# Fitting a nanobody to the Mannheimia terminase small subunit

This site on the terminase small subunit from Mannheimia poses a problem of mixed chemistry. Its helices and loops present basic and acidic side chains alongside nonpolar patches and exposed backbone. A binder has to cover that surface while compensating the polar groups for the water they lose.

Target sequence: MPRIRTETLTEKQEAFCIAYLECGNILKAYQSVNTGSMKPHSMRARASEMMNDYRVFNELKQLIRARKAKGERLPKFRKGSLMAEWLESNNLKNDP

Starting nanobody: EVQLVESGGGLVRAGGSLRLSCAASLRSSSLYIYFSGWFRQDPGKEREFVAAISEESDSTSYPDSVKGRFTISKDNARNAVYLQMNNLKPEDTAVYYCAVNVGDTGDLDPRYYWGQGTQVTVSS

Predicted complex (target, then binder):
């Protein structure tokens, strides 16, 4: 089934989604797409805000389902994170 | 460590308004809320994002489905967050969950805590 984007993402948001699905860490993914200097507390807050943008999370859900349909592995996401909880509630976690 | 209690749900007719409240209890002084938000869920569907407010910047975020009708706000003195819902429609019927994104000095990625939910029913 083709992936459908219902809202336009920015280039930074798209790059964040790709990076997050590669590493499973919100902060590292945000750092990889944000070249500016900022205080560590502000960076964590902004990384969390990007992850919780509904357009970003909806895109991540679609990308996850596409990867699972192709038999691709997912990274390990932080326990208690939005992604880890969504994967668990939808039985989408990796097999060992 | 974190407990969330939602209130303010109920039955309202279309066009009406409701105000949801969420009180957070943080049991450790080392915990910090990065943002607070609201999600909603219909039976048999995935939980849907409704609103968020950043603790640091006070900036807010809404999906198009509620933008202009719903307003999130916070009261730092009471450690509480609110969702004002105006011009309610039957499709807004759902269980509404308060959520907070919480970290401490030892964590790189923050975690989420959720309330138990409050029912909102909008009759036509």
């Amino acid at each position: 089934m083709p992936r459908i984007r219902t809202e336009t993402l920015t280039e930074k948001q798209e790059a964040f989604c790709i990076a997050y699905l590669e590493c499973g860490n919100i902060l590292k993914a945000y750092q990889s797409v944000n070249t500016g200097s900022m205080k560590p507390h502000s960076m964590r807050a902004r990384a969390s805000e990007m992850m919780n943008d509904y357009r970003v999370f909806n895109e991540l859900k679609q990308l996850i389902r596409a990867r699972k349909a192709k038999g691709e592995r997912l990274p390990k996401f932080r326990k208690g994170s939005l992604m880890a909880e969504w994967l668990e509630s939808n039985n989408l976690k990796n097999d060992p | 460590e974190v407990q969330l209690v939602e209130s303010g749900g109920g039955l309202v007719r279309a066009g009406g308004s409701l105000r949801l409240s969420c009180a957070a209890s943080l049991r450790s002084s080392s915990l910090y809320i990065y943002f607070s938000g609201w999600f909603r869920q219909d039976p048999g569907k995935e939980r849907e994002f409704v609103a968020a407010i950043s603790e640091e910047s006070d900036s807010t975020s809404y999906p198009d489905s509620v933008k202009g009708r719903f307003t999130i706000s916070k009261d730092n003195a009471r450690n509480a967050v609110y969702l004002q819902m105006n011009n309610l429609k039957p499709e807004d019927t759902a269980v509404y969950y308060c959520a907070v994104n919480v970290g401490d000095t030892g964590d790189l990625d923050p975690r989420y805590y959720w309330g138990q939910g409050t029912q909102v029913t909008v009759s036509s």

All structures and outcomes here are computed, so each verdict reflects a predicted interface and not an experiment. Numbering runs sequentially along each chain, with no antibody scheme applied.

At the start, the binder's CDR1 lies along the target helix running from H41 to N52. CDR3 reaches target N25 to L27 and R78 to L82, and the framework meets target K61 and W86, among others. Each step edits the incumbent, the best design so far.

## Step 1: Position 59

S to R at position 59, in CDR2, scores above the starting design and is carried forward. The serine only grazes target E49, whereas the arginine forms a salt bridge with it. Added reach and a complementary charge are the likely reasons for the gain.

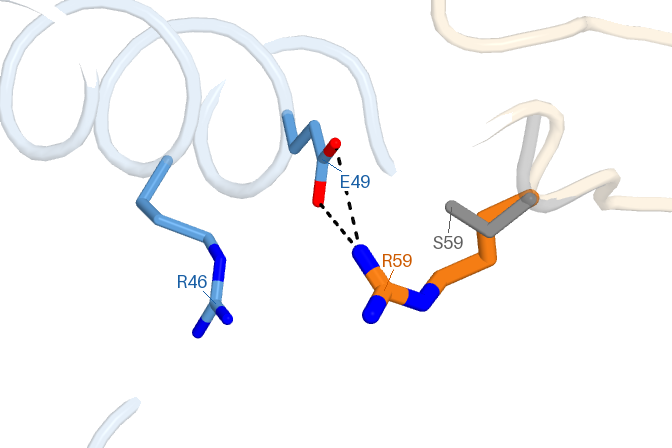
S to R at position 59 near target R46 and E49, with the old side chain gray, the new one orange and target residues blue. In every panel, a dashed line is a polar contact in that particular model; the discussion ignores those that don't recur across predictions.

## Step 2: Positions 106 and 111

G to V at position 106 and R to Y at position 111, both in CDR3, together score far below the incumbent. Beforehand, G106 brushes target R44, and R111 rests against target R78 and G80. The variant has no reliable pose to inspect. Valine may restrict a loop that needs glycine's freedom, but the edits cannot be separated.

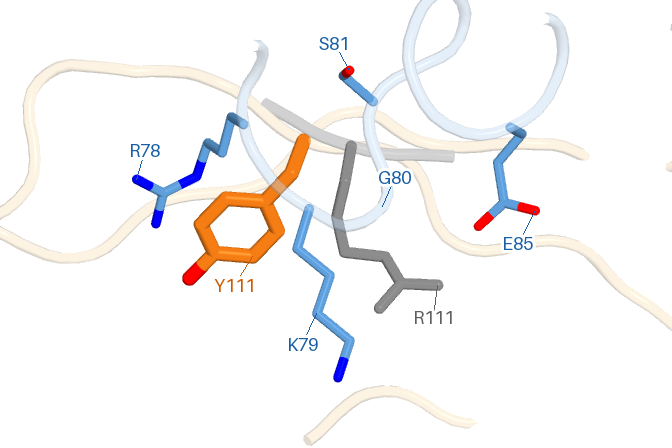
R to Y at position 111, beside target R78 to S81 and E85.

## Step 3: Positions 103, 108 and 111

With G to L at position 103, L to D at position 108 and R to Y at position 111, all in CDR3, predicted affinity falls, and the incumbent stays. L103 reaches target R44, where glycine had no stable contact. Position 108 trades packing against target R78 for a hydrogen bond to target N25, while Y111 keeps the arginine's partners. These contacts look reasonable and do not explain the loss.

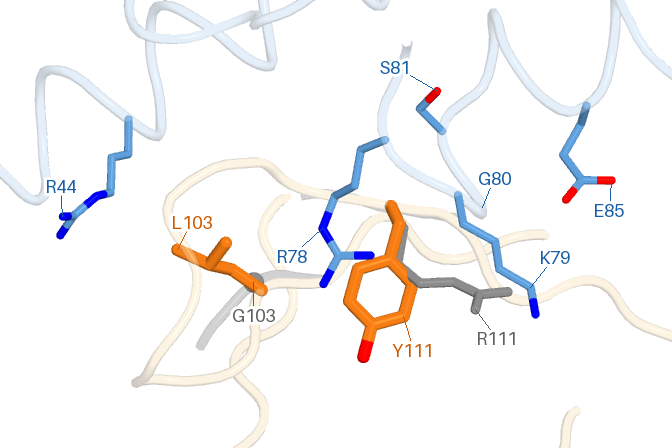
R to Y at position 111 and G to L at position 103, with target R44, R78 and G80.

## Step 4: Positions 34, 108 and 111

Y to L at position 34 in CDR1, combined with L to D at position 108 and R to Y at position 111, is predicted to be helpful, and all three are kept. L34 retains the tyrosine's contact with target R44 and A45 but lets go of S48. This time D108 forms a salt bridge with target R78, and Y111 again lies against target R78 and G80. Nearby, binder Y32 gains a hydrogen bond to target R44.

The same edits at 108 and 111 appear in step 3, so the outcome depends on what accompanies them. No single edit can take the credit.

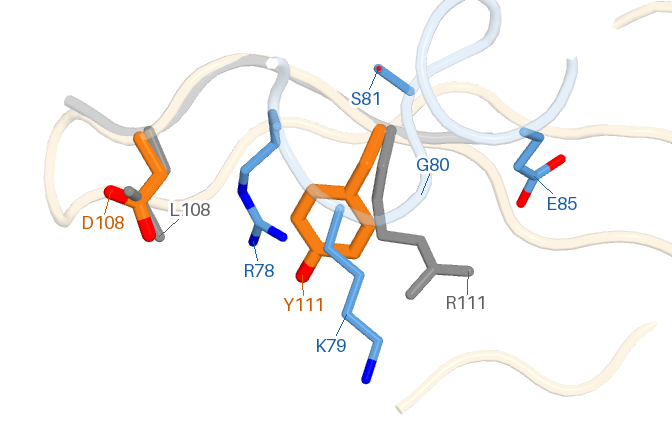
R to Y at position 111 and L to D at position 108, with target R78 to S81 and E85.

## Step 5: Position 109

D to F at position 109, in CDR3, sends predicted affinity sharply down and is dropped. The aspartate nestles against target N25, I26 and R78 and hydrogen-bonds to the backbone of target I26 and L27. Phenylalanine is bulkier, and its side chain cannot make those bonds, which plausibly explains why the modelled binding mode becomes uncertain.

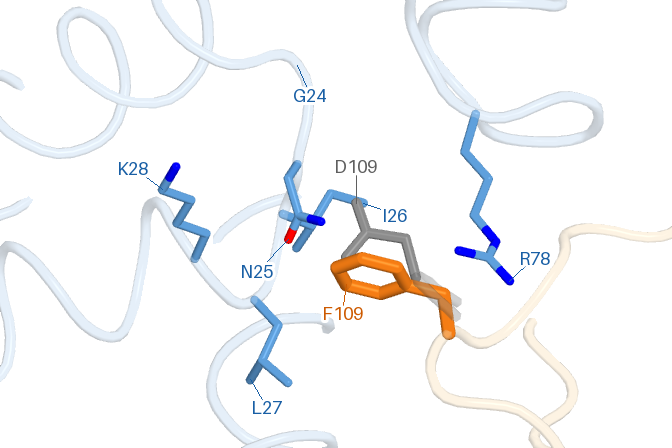
D to F at position 109, among target G24 to K28 and R78.

## Step 6: Positions 34 and 108

The pairing of L to R at position 34 with D to Y at position 108 scores below the incumbent. Where leucine packed against target R44 and A45, R34 touches target S48 and brings a positive charge close to R44. Y108 still contacts target R78, but the salt bridge is gone. Both edits look electrostatically unfavorable, and either could be responsible.

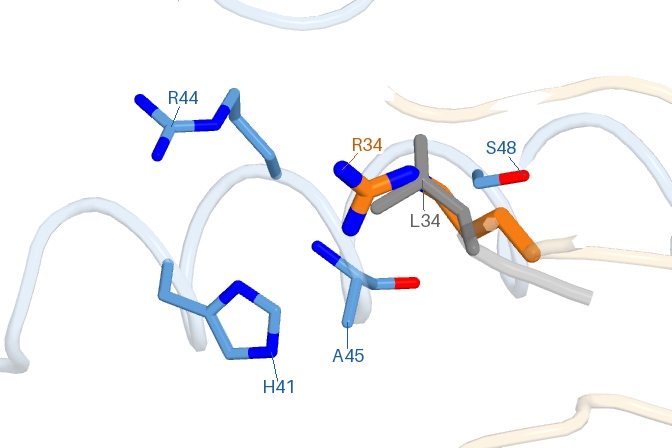
L to R at position 34, facing target H41, R44, A45 and S48.

## Step 7: Positions 32, 104 and 108

Y to T at position 32 in CDR1, with D to R at position 104 and D to N at position 108 in CDR3, is predicted to be very harmful. In the incumbent, Y32 meets target H41 and R44, D104 skims target R44, and D108 pairs with target R78. The variant cannot be placed with confidence. Removing acids and adding a base near these arginines is a plausible cause, as is losing the aromatic ring.

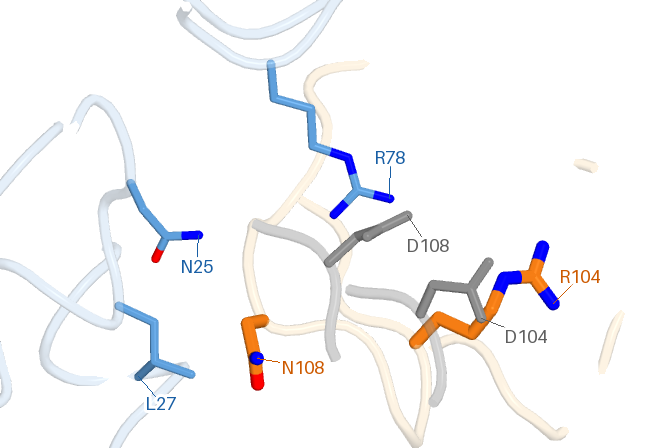
D to N at position 108 and D to R at position 104, with target N25, L27 and R78.

## Step 8: Positions 30 and 103

S to D at position 30 in CDR1 and G to L at position 103 in CDR3 score far above the incumbent, and this design takes its place. Position 30 has no persistent target contact before or after, while L103 adds packing against target R44. Elsewhere, binder D104 gains a salt bridge to target R78, and binder E46 loses its bridge to target R65.

Leucine may cover the aliphatic stem of R44, and D30 may favor this basic region from a distance. However, L103 also belongs to the lower-scoring set in step 3, and neither edit is tested alone.

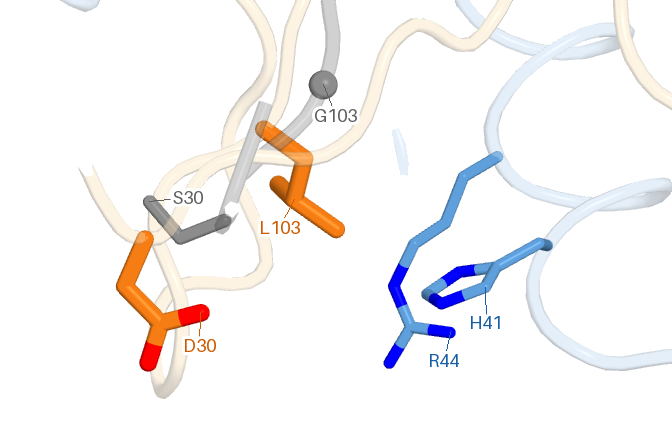
G to L at position 103 and S to D at position 30, with target H41 and R44.

## Step 9: Position 35

F to T at position 35, in CDR1, lowers predicted affinity, so phenylalanine stays. Threonine preserves contact with target S48 and E49 and even adds hydrogen bonds to target S48 and N52. But binder Y32 and L34 both lose target H41, and L34 also loses target A45. The new bonds apparently do not repay the loss of the ring and the neighboring packing.

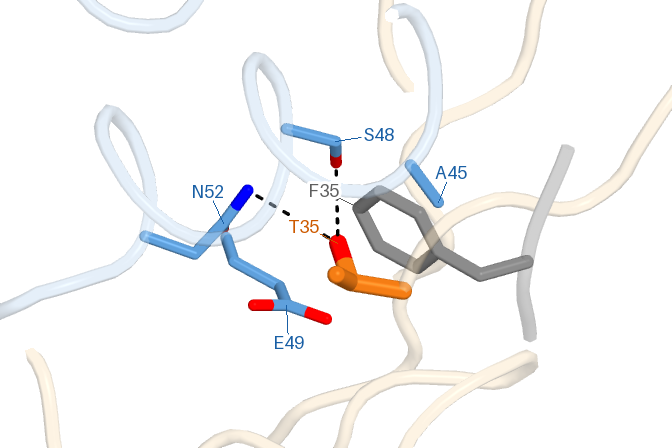
F to T at position 35, against target A45, S48, E49 and N52.

## Step 10: Positions 56 and 109

After E to Y at position 56 in CDR2 and D to Y at position 109, predicted affinity falls steeply. The incumbent's E56 hydrogen-bonds to target S42, and its D109 sits against target N25 and R78. No dependable pose emerges with the tyrosines. The result echoes the aromatic replacement of D109 in step 5, although position 56 may contribute.

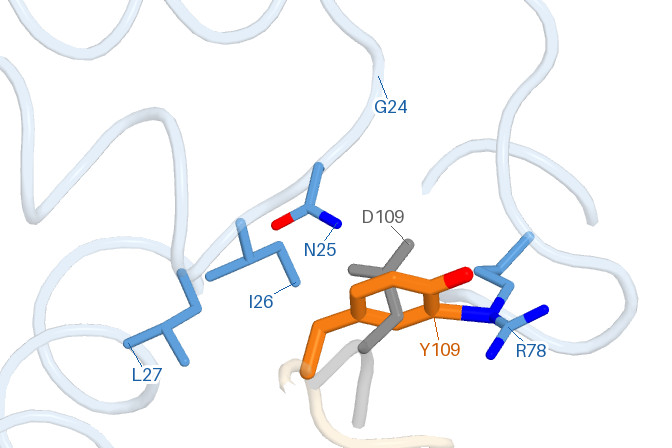
D to Y at position 109, beside target G24 to L27 and R78.

## Step 11: Positions 59 and 111

R to S at position 59 and Y to R at position 111 restore the starting residues and score far below the incumbent. R59 had been lying against target R46 and pairing with target E49, and Y111 had been covering target R78 and G80. The new arrangement is unresolved, but serine cannot form that salt bridge, and arginine would return a like charge to the vicinity of R78.

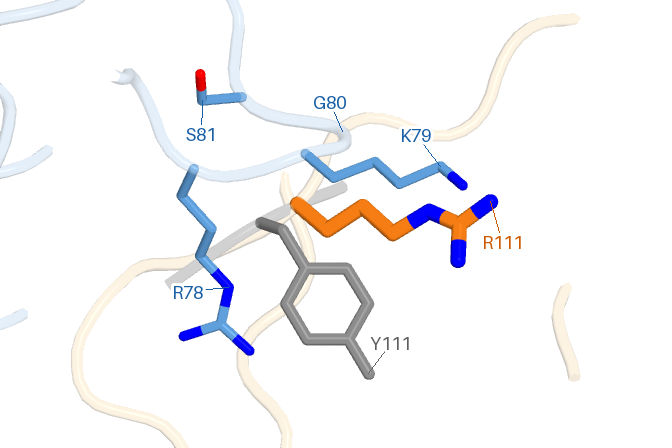
Y to R at position 111, next to target R78 to S81.

## Step 12: Position 34

On its own, L to T at position 34 is predicted to be strongly harmful. Leucine spans target H41, R44 and A45, and with threonine the complex is too uncertain to read. Since tyrosine also packs here, the position seems to favor more reach and nonpolar surface than a short, polar, beta-branched residue provides.

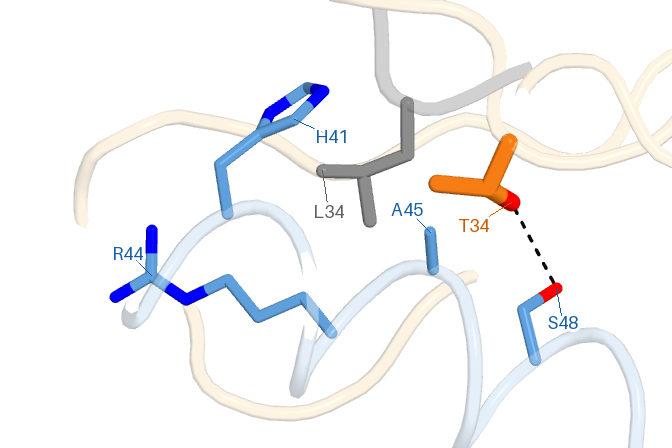
L to T at position 34, with target H41, R44, A45 and S48.

## Step 13: Positions 103 and 111

L to V at position 103 plus Y to N at position 111 scores far below the incumbent. Both edits shrink side chains that lean on target arginines, R44 for L103 and R78 for Y111. Lost packing is a reasonable guess, but there is no trustworthy pose to confirm it.

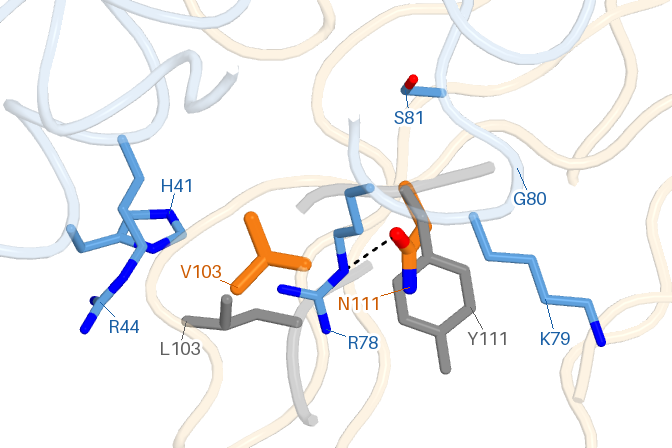
Y to N at position 111 and L to V at position 103, with target H41, R44 and R78 to S81.

## Step 14: Positions 111 and 112

Y to E at position 111 and Y to P at position 112, neighbors in CDR3, bring a large fall in predicted affinity. The incumbent's Y111 covers target R78 and G80, while Y112 touches target L82 and makes a main-chain hydrogen bond with G80. The variant has no clear placement. Proline lacks an amide hydrogen and constrains the backbone, so it may disrupt that pairing, though losing the rings could also matter.

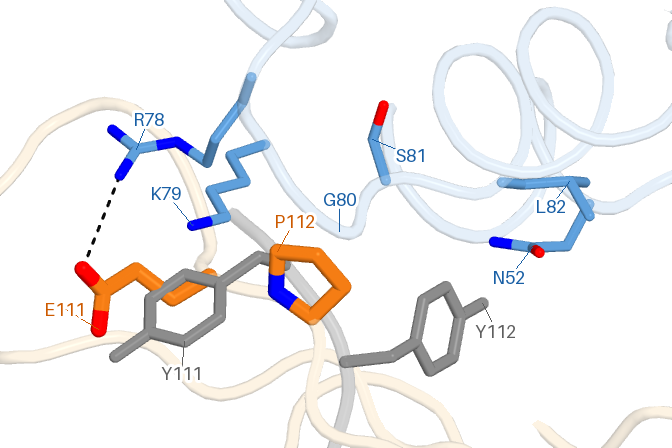
Y to P at position 112 and Y to E at position 111, with target N52 and R78 to L82.

## Step 15: Position 32

With Y to E at position 32, predicted affinity rises, giving a new incumbent. Glutamate keeps the tyrosine's contact with target H41 and adds a salt bridge to target R44. Charge complementarity is the simplest reading, although contacts also shift in CDR2 and CDR3.

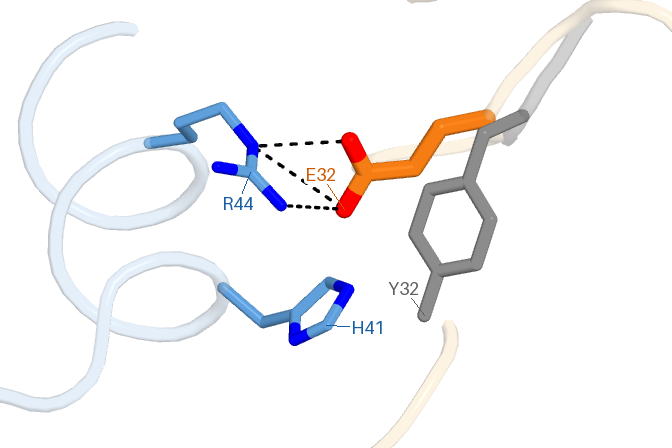
Y to E at position 32, beside target H41 and R44.

## Step 16: Position 59

R to G at position 59 scores far below the incumbent and is discarded. Glycine makes no lasting contact, giving up both the salt bridge to target E49 and the packing against target R46. Together with step 1, this suggests that arginine's contacts outweigh any repulsion from R46, though glycine's flexibility may add to the cost.

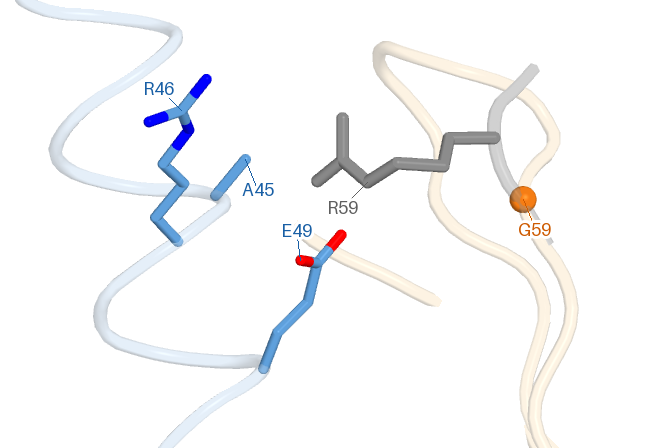
R to G at position 59, near target A45, R46 and E49.

## The resulting design

The best design comes from step 15 and scores far above the start, with a confidently predicted interface. Its new residues are D30, E32, L34, R59, L103, D108 and Y111.

Final sequence: EVQLVESGGGLVRAGGSLRLSCAASLRSSDLEILFSGWFRQDPGKEREFVAAISEESDRTSYPDSVKGRFTISKDNARNAVYLQMNNLKPEDTAVYYCAVNVLDTGDDDPYYYWGQGTQVTVSS

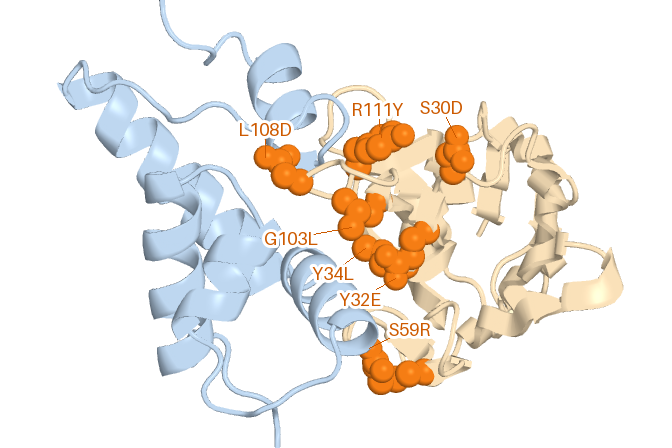
The whole final complex, with the target pale blue, the binder pale orange and side chains that differ from the start as orange spheres.

## What this target wants from a binder

The predictions favor matching charge locally. Binder position 59 suits an arginine that reaches target E49, and position 32 suits a glutamate facing target R44. Single edits support both choices. Around target R78 the favored CDR3 is acidic, with D104 and D107 forming the final salt bridges, although that evidence comes from contacts and combined edits.

For packing, the models prefer leucine at binder position 34 and phenylalanine at 35 along the target helix from R44 to E49. The best design also places L103 against target L27, having shifted from R44, and Y111 against target R78 and G80, though neither is tested alone. Target backbone is met by binder D109 at I26 and L27 and by binder Y112 at G80. The unedited framework adds salt bridges to target K61 and E85 and aromatic cover for target L82.

The predictions argue against an aromatic residue at binder position 109, threonine at 34 or 35, and removing the arginine at 59. More tentatively, they disfavor proline at 112, smaller side chains at 103 and 111, and new positive charge beside target R44 or R78.